Editing a nanobody against a bacterial cupin protein

The target is a bacterial Cupin 2 conserved barrel domain-containing protein.

Target sequence: MIEQIYELSTRDEKVIEKIIQDENIHYNHMILRKNDDLPEHYSNSTVYMTVVRGMLSIGLNDQIVRQYDRGTLLKIPKNTKMNVKNLSDNVLELIVVKSPAPSK

Starting nanobody, numbered sequentially rather than by an antibody scheme: QLQLVESGGGLVQPGGSLRLSCEASGFTSSIYISGWYRQAPGKQRELVAFISKDGIIYYADSVKGRFTISRDNAKNTVYLQMNSLRPEDTAIYYCATAVPSPGDPRILTDYWGKGTPVTVSS

The predicted pose of the binder on its target:
């Protein structure tokens, strides 16, 4: 087969999956429940974050916290302090791609 | 000329009620107004209530049970019914939307209304 096939989790429980980690990109799939968050960190590459379903609450550097719903794609520069949370009762599902692939 | 217009603010006694409205004028058919924020003197602007395109509703813990967000999609108007008001609800209330950037219409940028002041005082 020319294509490589990956299966994403369909469970509604907290999941952080590293789906692709090749020389070009890191492709992550995340499912967050109410009050789940990600550790505060600085992006080590350009981050492309897609809200697949639910409501994203995100703090970027010193900006006010923003809410984004399904169908939003965020392009976040390298070296941005990021705080990601799910503040709603509904499951938050994200696709998070880093390009270029971050160095070790 | 695009404008977000908040209305319905004012001076009210503790325990009172107000209904805020937010609507776009200037006829941009793609505008989706999704939430209410507030800023008290000396504090950062904070999310109060949010309603997603899919009808997911969020309330800040400080207002849950007292405030109700609703949306009239036909009028592209979002409402905030505020009941049992307290002095700590005193703030300027803002609605927000995202609009196409002048440089690239696929890029969205924040657009805020001027706000409507709410004062809860004896």
């Amino acid at each position: 087969m020319i294509e490589q096939i990956y299966e994403l989790s369909t469970r509604d429980e907290k999941v952080i999956e590293k789906i692709i980690q090749d020389e070009n990109i890191h492709y992550n799939h995340m499912i967050l429940r109410k009050n789940d968050d990600l550790p505060e960190h600085y992006s080590n590459s350009t981050v492309y974050m897609t809200v697949v379903r639910g409501m994203l609450s995100i703090g970027l550097n010193d900006q006010i916290v923003r809410q984004y719903d399904r169908g939003t794609l965020l392009k976040i520069p390298k070296n941005t302090k990021m705080n990601v949370k799910n503040l709603s009762d509904n499951v938050l599902e994200l696709i998070v791609v880093k390009s270029p692939a971050p160095s070790k | 000329q695009l404008q977000l217009v908040e209305s319905g603010g004012g001076l009210v006694q503790p325990g009172g009620s107000l209904r805020l409205s937010c609507e776009a004028s200037g006829f941009t058919s793609s505008i989706y107004i999704s939430g209410w924020y507030r800023q008290a003197p000396g504090k950062q602007r904070e999310l109060v209530a949010f309603i997603s395109k899919d009808g997911i509703i969020y309330y800040a813990d400080s207002v849950k049970g007292r405030f109700t967000i609703s949306r009239d999609n036909a009028k592209n108007t979002v409402y905030l019914q505020m009941n049992s008001l307290r002095p700590e609800d005193t703030a300027i209330y803002y609605c927000a939307t995202a609009v196409p950037s002048p440089g690239d219409p696929r890029i969205l940028t924040d657009y805020w209304g001027k706000g409507t002041p709410v004062t809860v005082s004896s």

All structures and binding effects described here are predicted by computation, not measured at the bench.

The first variant makes two edits in CDR2 of the starting design, our initial template: F50→M and G55→E. F50 lies against the target's M55, Q67 and D69, while the binder's G55 has no lasting contact. Computed binding goes down, and the nanobody cannot be placed reliably on the target. A flexible methionine may substitute poorly for the flat ring, or the loop may need its glycine, but the two effects cannot be separated.

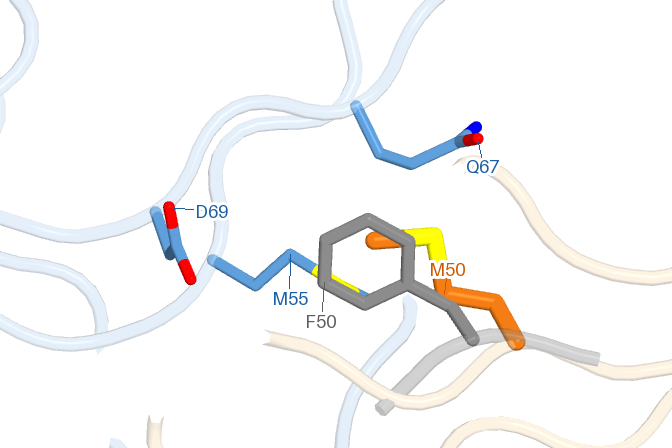
The F50→M edit beside target M55, Q67 and D69, with the old side chain in gray, the new one in orange and target residues in blue. Here and below, any dashes link polar atoms that lie close in one sampled model; only those that persist from model to model count as bonds in the text.

Next come A98→R and D110→E in CDR3. A98 makes no consistent contact, and D110 forms a salt bridge with target R66. Predicted affinity is much higher, and this variant becomes the template. E110 keeps the salt bridge, while R98 reaches a target strand, hydrogen bonding to the backbone of Q67 and resting against Y68. These new contacts probably outweigh the cost of bringing R98 near the positive R66, a repulsion that E110 may soften, though this variant alone cannot divide the credit.

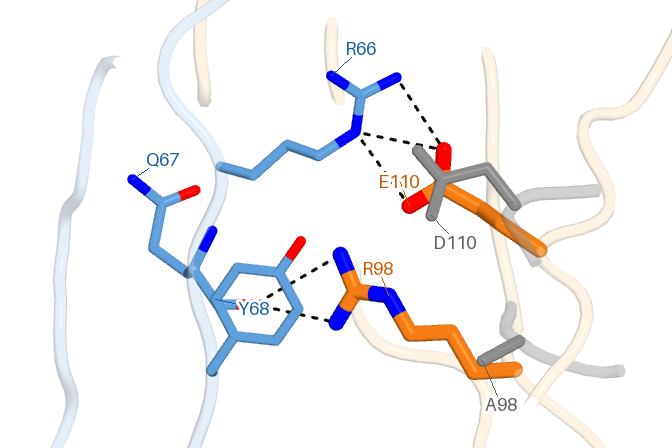
A98→R and D110→E with target R66, Q67 and Y68.

D54→S removes the binder's salt bridge to target R70, and R98→A, made with it, removes the side chain that meets target Q67 and Y68. The pair is predicted to be very damaging. No dependable binding geometry emerges. Loss of the arginine's hold on the strand is a plausible cause, but the serine is not tested separately here.

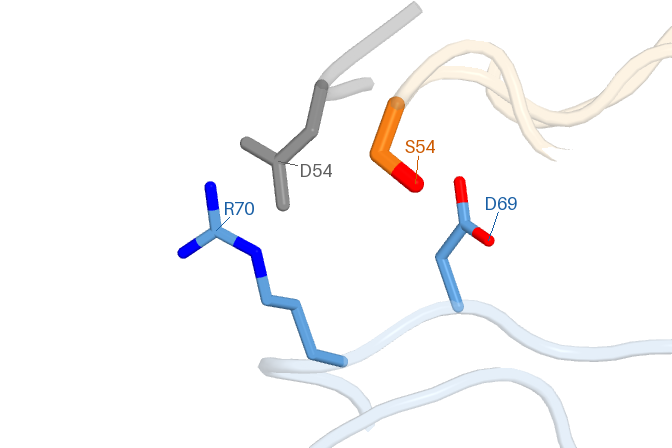
D54→S near target D69 and R70.

I56→W enlarges a CDR2 side chain that touches only target N90 in the template. The modelled interface improves, and the edit is carried forward alongside R98 and E110. The tryptophan spreads across target loop residues G54, M55, S88 and N90, and the binder's L47 now meets M55 as well. A broad indole ring probably suits this patch because it covers surface, including that left open by a glycine, which isoleucine cannot span.

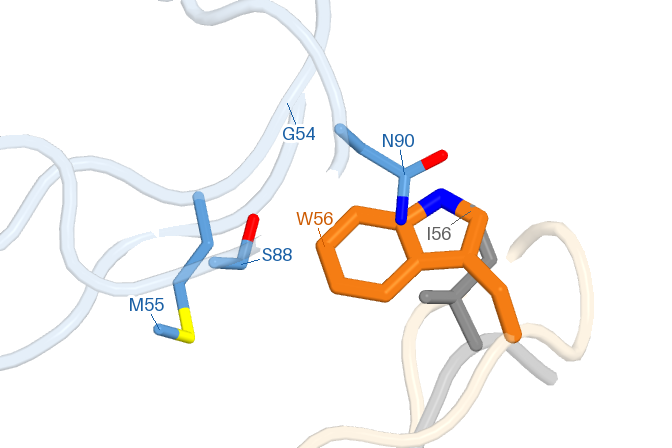
I56→W with target G54, M55, S88 and N90.

With D54→Y and E110→Y, tyrosines replace the acids paired with target R70 and R66, respectively. Computed binding drops sharply. Each ring still leans on its arginine, but both salt bridges are gone. The binder's R98 also loses its hydrogen bond to target Q67, and its K53 no longer nestles against target D69. The cost may therefore come from disturbed neighbours as well as from lost charge pairing.

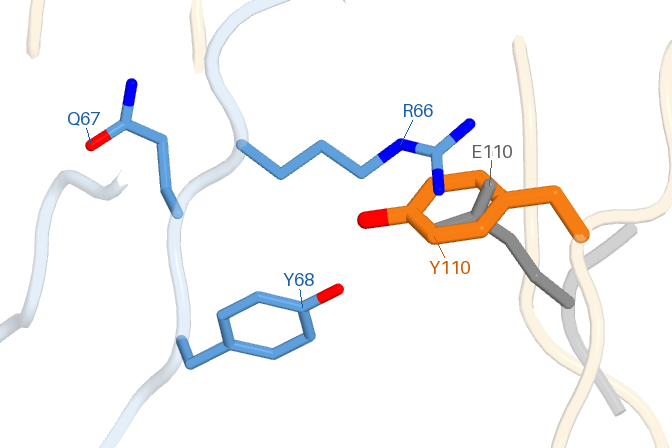
E110→Y beside target R66, Q67 and Y68.

The same partners of target R70 and R66 are next changed by D54→Q and E110→R. This is predicted to destabilize the complex severely. The modelled arrangement is too uncertain to read contacts from, but an arginine at 110 would presumably crowd positive charge around target R66, which already has the binder's R98 nearby.

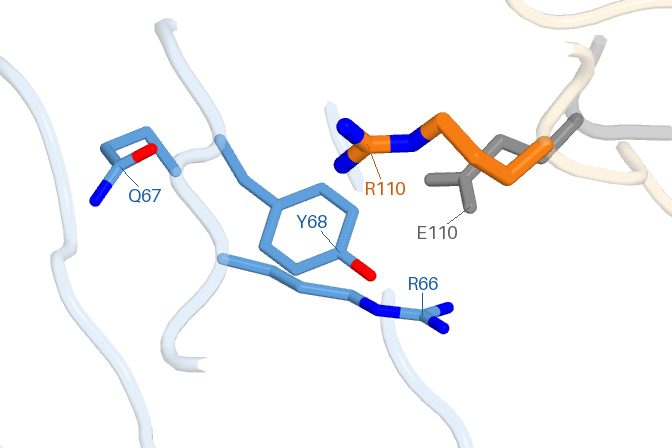
E110→R with target R66, Q67 and Y68.

F50→H alters the ring that lies on target M55, Q67 and D69, and R98→K alters the basic side chain at target Q67 and Y68. Predicted affinity is far lower. H50 gains a hydrogen bond to D69 but leaves Q67, and K98 keeps Y68 without bonding to the Q67 backbone. The binder's K53 also loses its hold on D69, while its Q44 picks up target I64. Lysine may lack the reach and hydrogen-bonding geometry of arginine, and histidine may be too polar for its site.

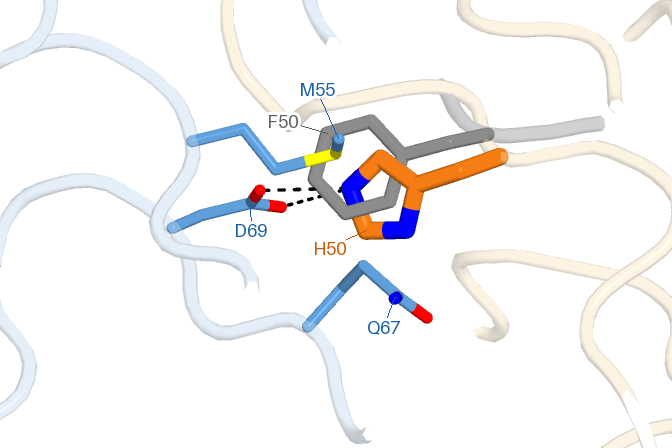
F50→H against target M55, Q67 and D69.

Another variant shortens two side chains: W56→T, where the indole covers target G54, M55, S88 and N90, and E110→D, at the salt bridge to target R66. The modelled interface deteriorates. T56 has no persistent contact, whereas D110 still pairs with R66, though less snugly. New contacts elsewhere, including a salt bridge from binder D61 to target K34, do not compensate. Uncovering the loop patch is a likely cost, and the shorter acid may add to it.

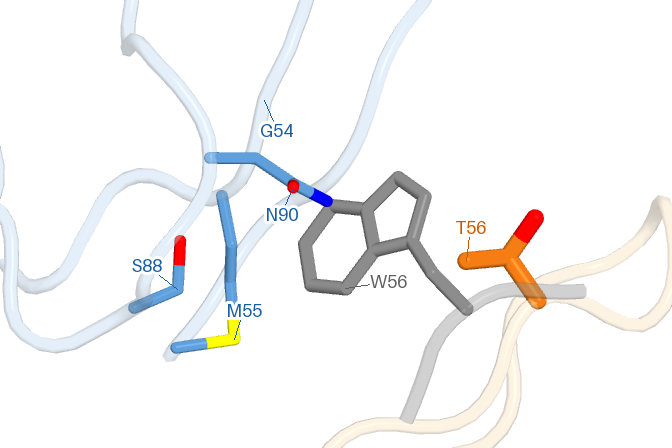
W56→T with target G54, M55, S88 and N90.

D54→E and E110→D preserve charge, lengthening the partner of target R70 and shortening that of target R66. Computed binding goes down a long way. Both salt bridges survive, but the binder's L47 and W56 lose touch with target M55, and its R98 sits farther from R66. The contacts do not fully explain so large a loss, though the changed lengths may shift how the nanobody sits.

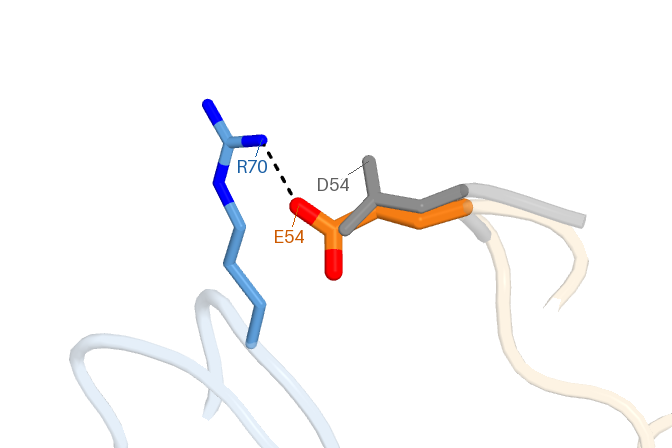
D54→E next to target R70.

R98→A is now made alone, taking away the side chain that bonds to the target's Q67 backbone, touches Y68 and lies near R66. The edit is predicted to be highly damaging. Alanine makes no sustained contact, and the hydrogen bond from framework Y37 to target Q67 disappears too. This isolates R98 as a major contributor, whose grip on the strand appears to be worth much more than any relief from charge repulsion.

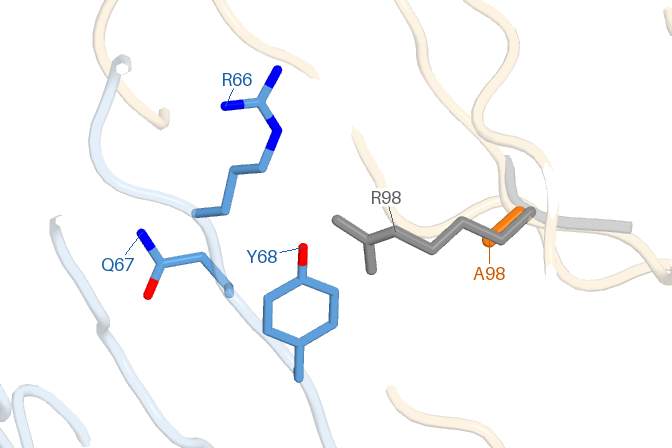
R98→A with target R66, Q67 and Y68.

In CDR2, S52→H and K53→D both concern target D69, which S52 only grazes and K53 holds through close contact and a backbone hydrogen bond. Predicted affinity falls steeply. H52 settles against D69, but D53 disengages from the target, and the binder's D54 fits less closely against target R70. An acid placed next to D69 is probably repelled, and the bulkier histidine could also displace the loop.

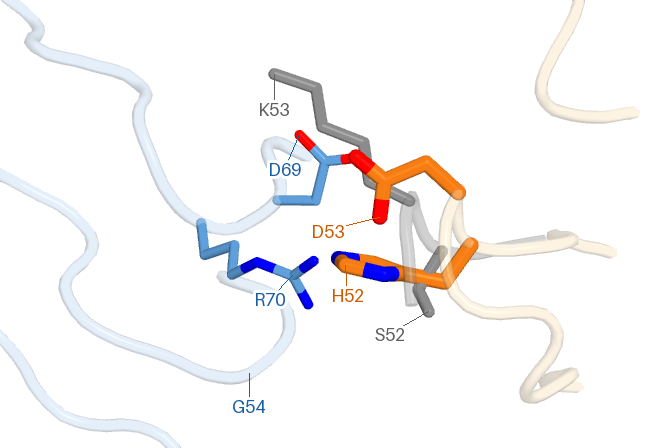
S52→H and K53→D near target G54, D69 and R70.

Y58→A strips a CDR2 ring that rests on target M55, L87 and S88. The edit is predicted to be tolerated, with little change either way, and the template keeps its tyrosine. A58 still meets M55 and S88, although its L87 contact goes, as does the one between binder L47 and M55. The ring apparently contributes less than its contacts would suggest.

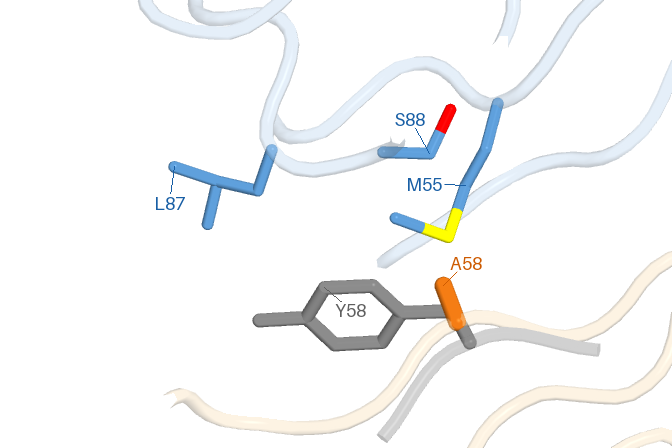
Y58→A with target M55, L87 and S88.

F50→L and R98→V put aliphatic side chains in place of the ring on target M55, Q67 and D69 and the arginine on target Q67 and Y68. Computed binding is far weaker, and the variant finds no well-defined position on the target. Valine cannot supply the arginine's side-chain hydrogen bond. Given the result with alanine at 98, that could account for the loss, so we learn little about leucine at 50.

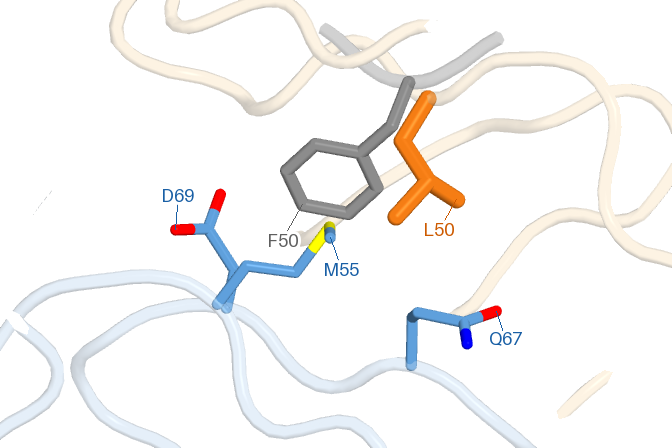
F50→L, with the variant laid onto the earlier design's pose, beside target M55, Q67 and D69.

Y58→W offers a larger ring to the tyrosine's partners, target M55, L87 and S88. Predicted affinity is essentially unchanged, and the template stays. W58 retains those contacts and adds a hydrogen bond to the backbone of L87. Since alanine, tyrosine and tryptophan all fare alike, this position seems to bear little of the load, and an extra hydrogen bond need not bring a net gain.

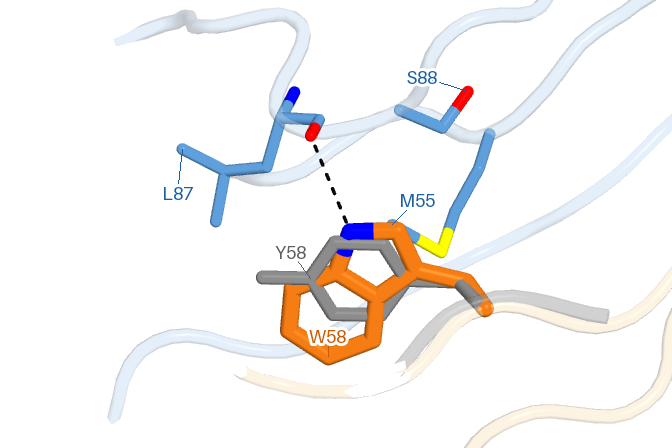
Y58→W with target M55, L87 and S88.

I51→V trims a CDR2 residue that has no regular contact with the target. Computed binding holds level, and the edit is not kept. V51 just brushes target D69, so the missing methyl group probably matters little to the interface.

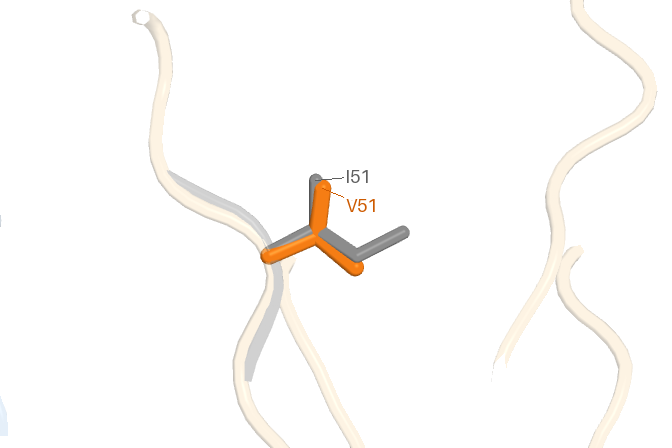
I51→V, with no target residue close enough to be drawn.

D54→W and E110→Y put aromatic rings at the salt bridges to target R70 and R66. Together they are predicted to destabilize the complex. W54 lies along R70 and bonds to its backbone, while Y110 touches target R66 and Y68 and bonds to the Q67 backbone. Framework D61 and K64 gain salt bridges to target K34 and D89, and binder S52 bonds to target D69 as K53 lets go. The loss is milder than with tyrosines at both sites, perhaps because the new contacts partly repay it and R98 keeps its hydrogen bond.

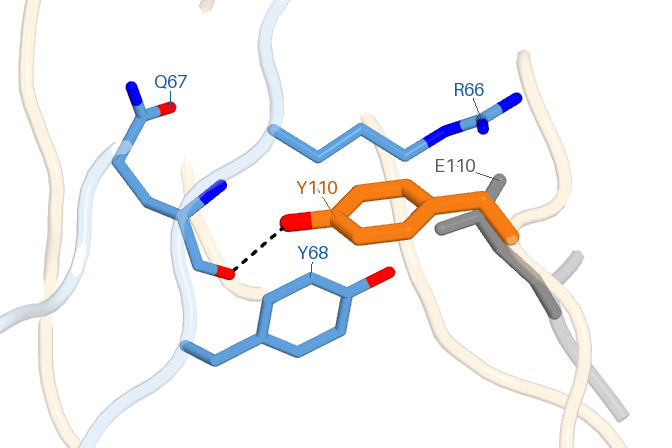
E110→Y among target R66, Q67 and Y68.

D54→S by itself removes the acid paired with target R70. Predicted affinity is about the same, and the template retains D54. Serine only skims R70, and binder K53 sits less closely on target D69, which gains a hydrogen bond from binder Y32. The R70 salt bridge thus looks dispensable. That points to the edits at 98 or 110 in the earlier losses involving position 54, although larger residues at 54 could carry costs of their own.

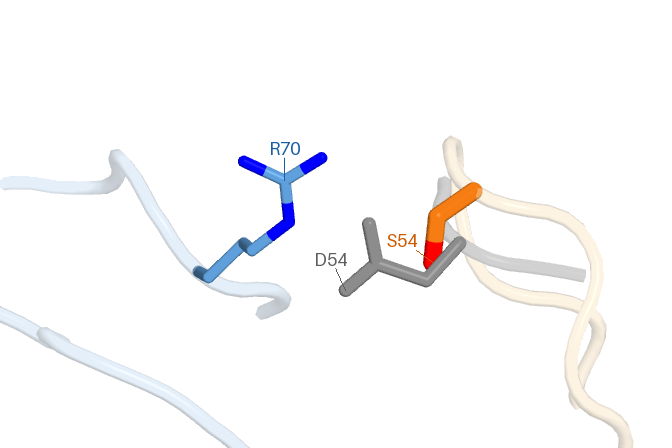
D54→S beside target R70.

K53→T changes the residue whose backbone bonds to target D69, and R98→H changes the one that engages target Q67 and Y68. The modelled interface deteriorates. T53 preserves the contacts with D69 and adds a further hydrogen bond, but H98 hardly reaches Y68 and makes no bond to Q67. The histidine is the likelier cause, in line with the other replacements of R98, and the threonine's own effect remains unknown.

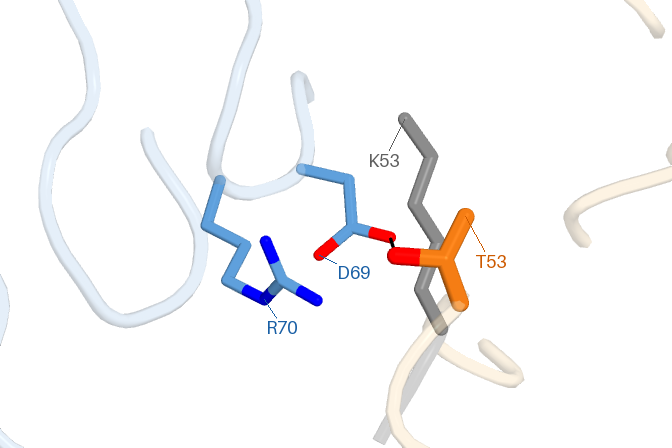
K53→T with target D69 and R70.

The best design overall carries I56→W, A98→R and D110→E. Its predicted affinity is much higher than that of the starting nanobody, and its interface is modelled with moderate confidence.

Final sequence: QLQLVESGGGLVQPGGSLRLSCEASGFTSSIYISGWYRQAPGKQRELVAFISKDGWIYYADSVKGRFTISRDNAKNTVYLQMNSLRPEDTAIYYCATRVPSPGDPRILTEYWGKGTPVTVSS

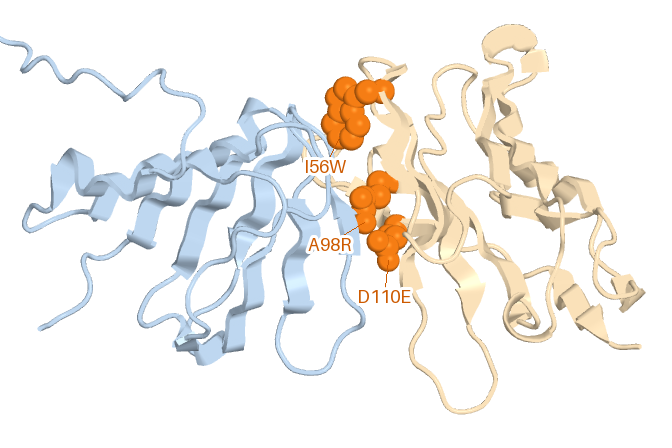
The whole final complex, with the target in pale blue, the binder in pale orange and the side chains that differ from the start as orange spheres.

For this target, the predictions favor a binder that grips the strand formed by R66, Q67 and Y68 and covers the neighbouring loops. The clearest preference is for arginine at binder position 98, long enough to bond to the Q67 backbone while lying against Y68. Alanine there is very damaging on its own, and variants containing lysine, valine or histidine all lose computed binding. At binder position 56, the predictions favor a large aromatic, tryptophan, over the target's G54, M55, S88 and N90.

They also favor keeping glutamate at 110 opposite target R66, phenylalanine at 50 against target M55, Q67 and D69, and a CDR2 loop whose backbone at 53 can bond to D69, although these preferences rest on paired edits. Binder position 58 accepts small or large side chains, 51 accepts valine, and 54 can trade its acid for serine. The changes to avoid are those seen in variants with lower predicted affinity: shortening 98 or 56, putting a positive or aromatic residue at 110, and bringing bulk and negative charge together at 52 and 53. Even with both salt bridges intact, altering the lengths of the two acids is predicted to be costly, so side-chain reach appears to matter here along with charge.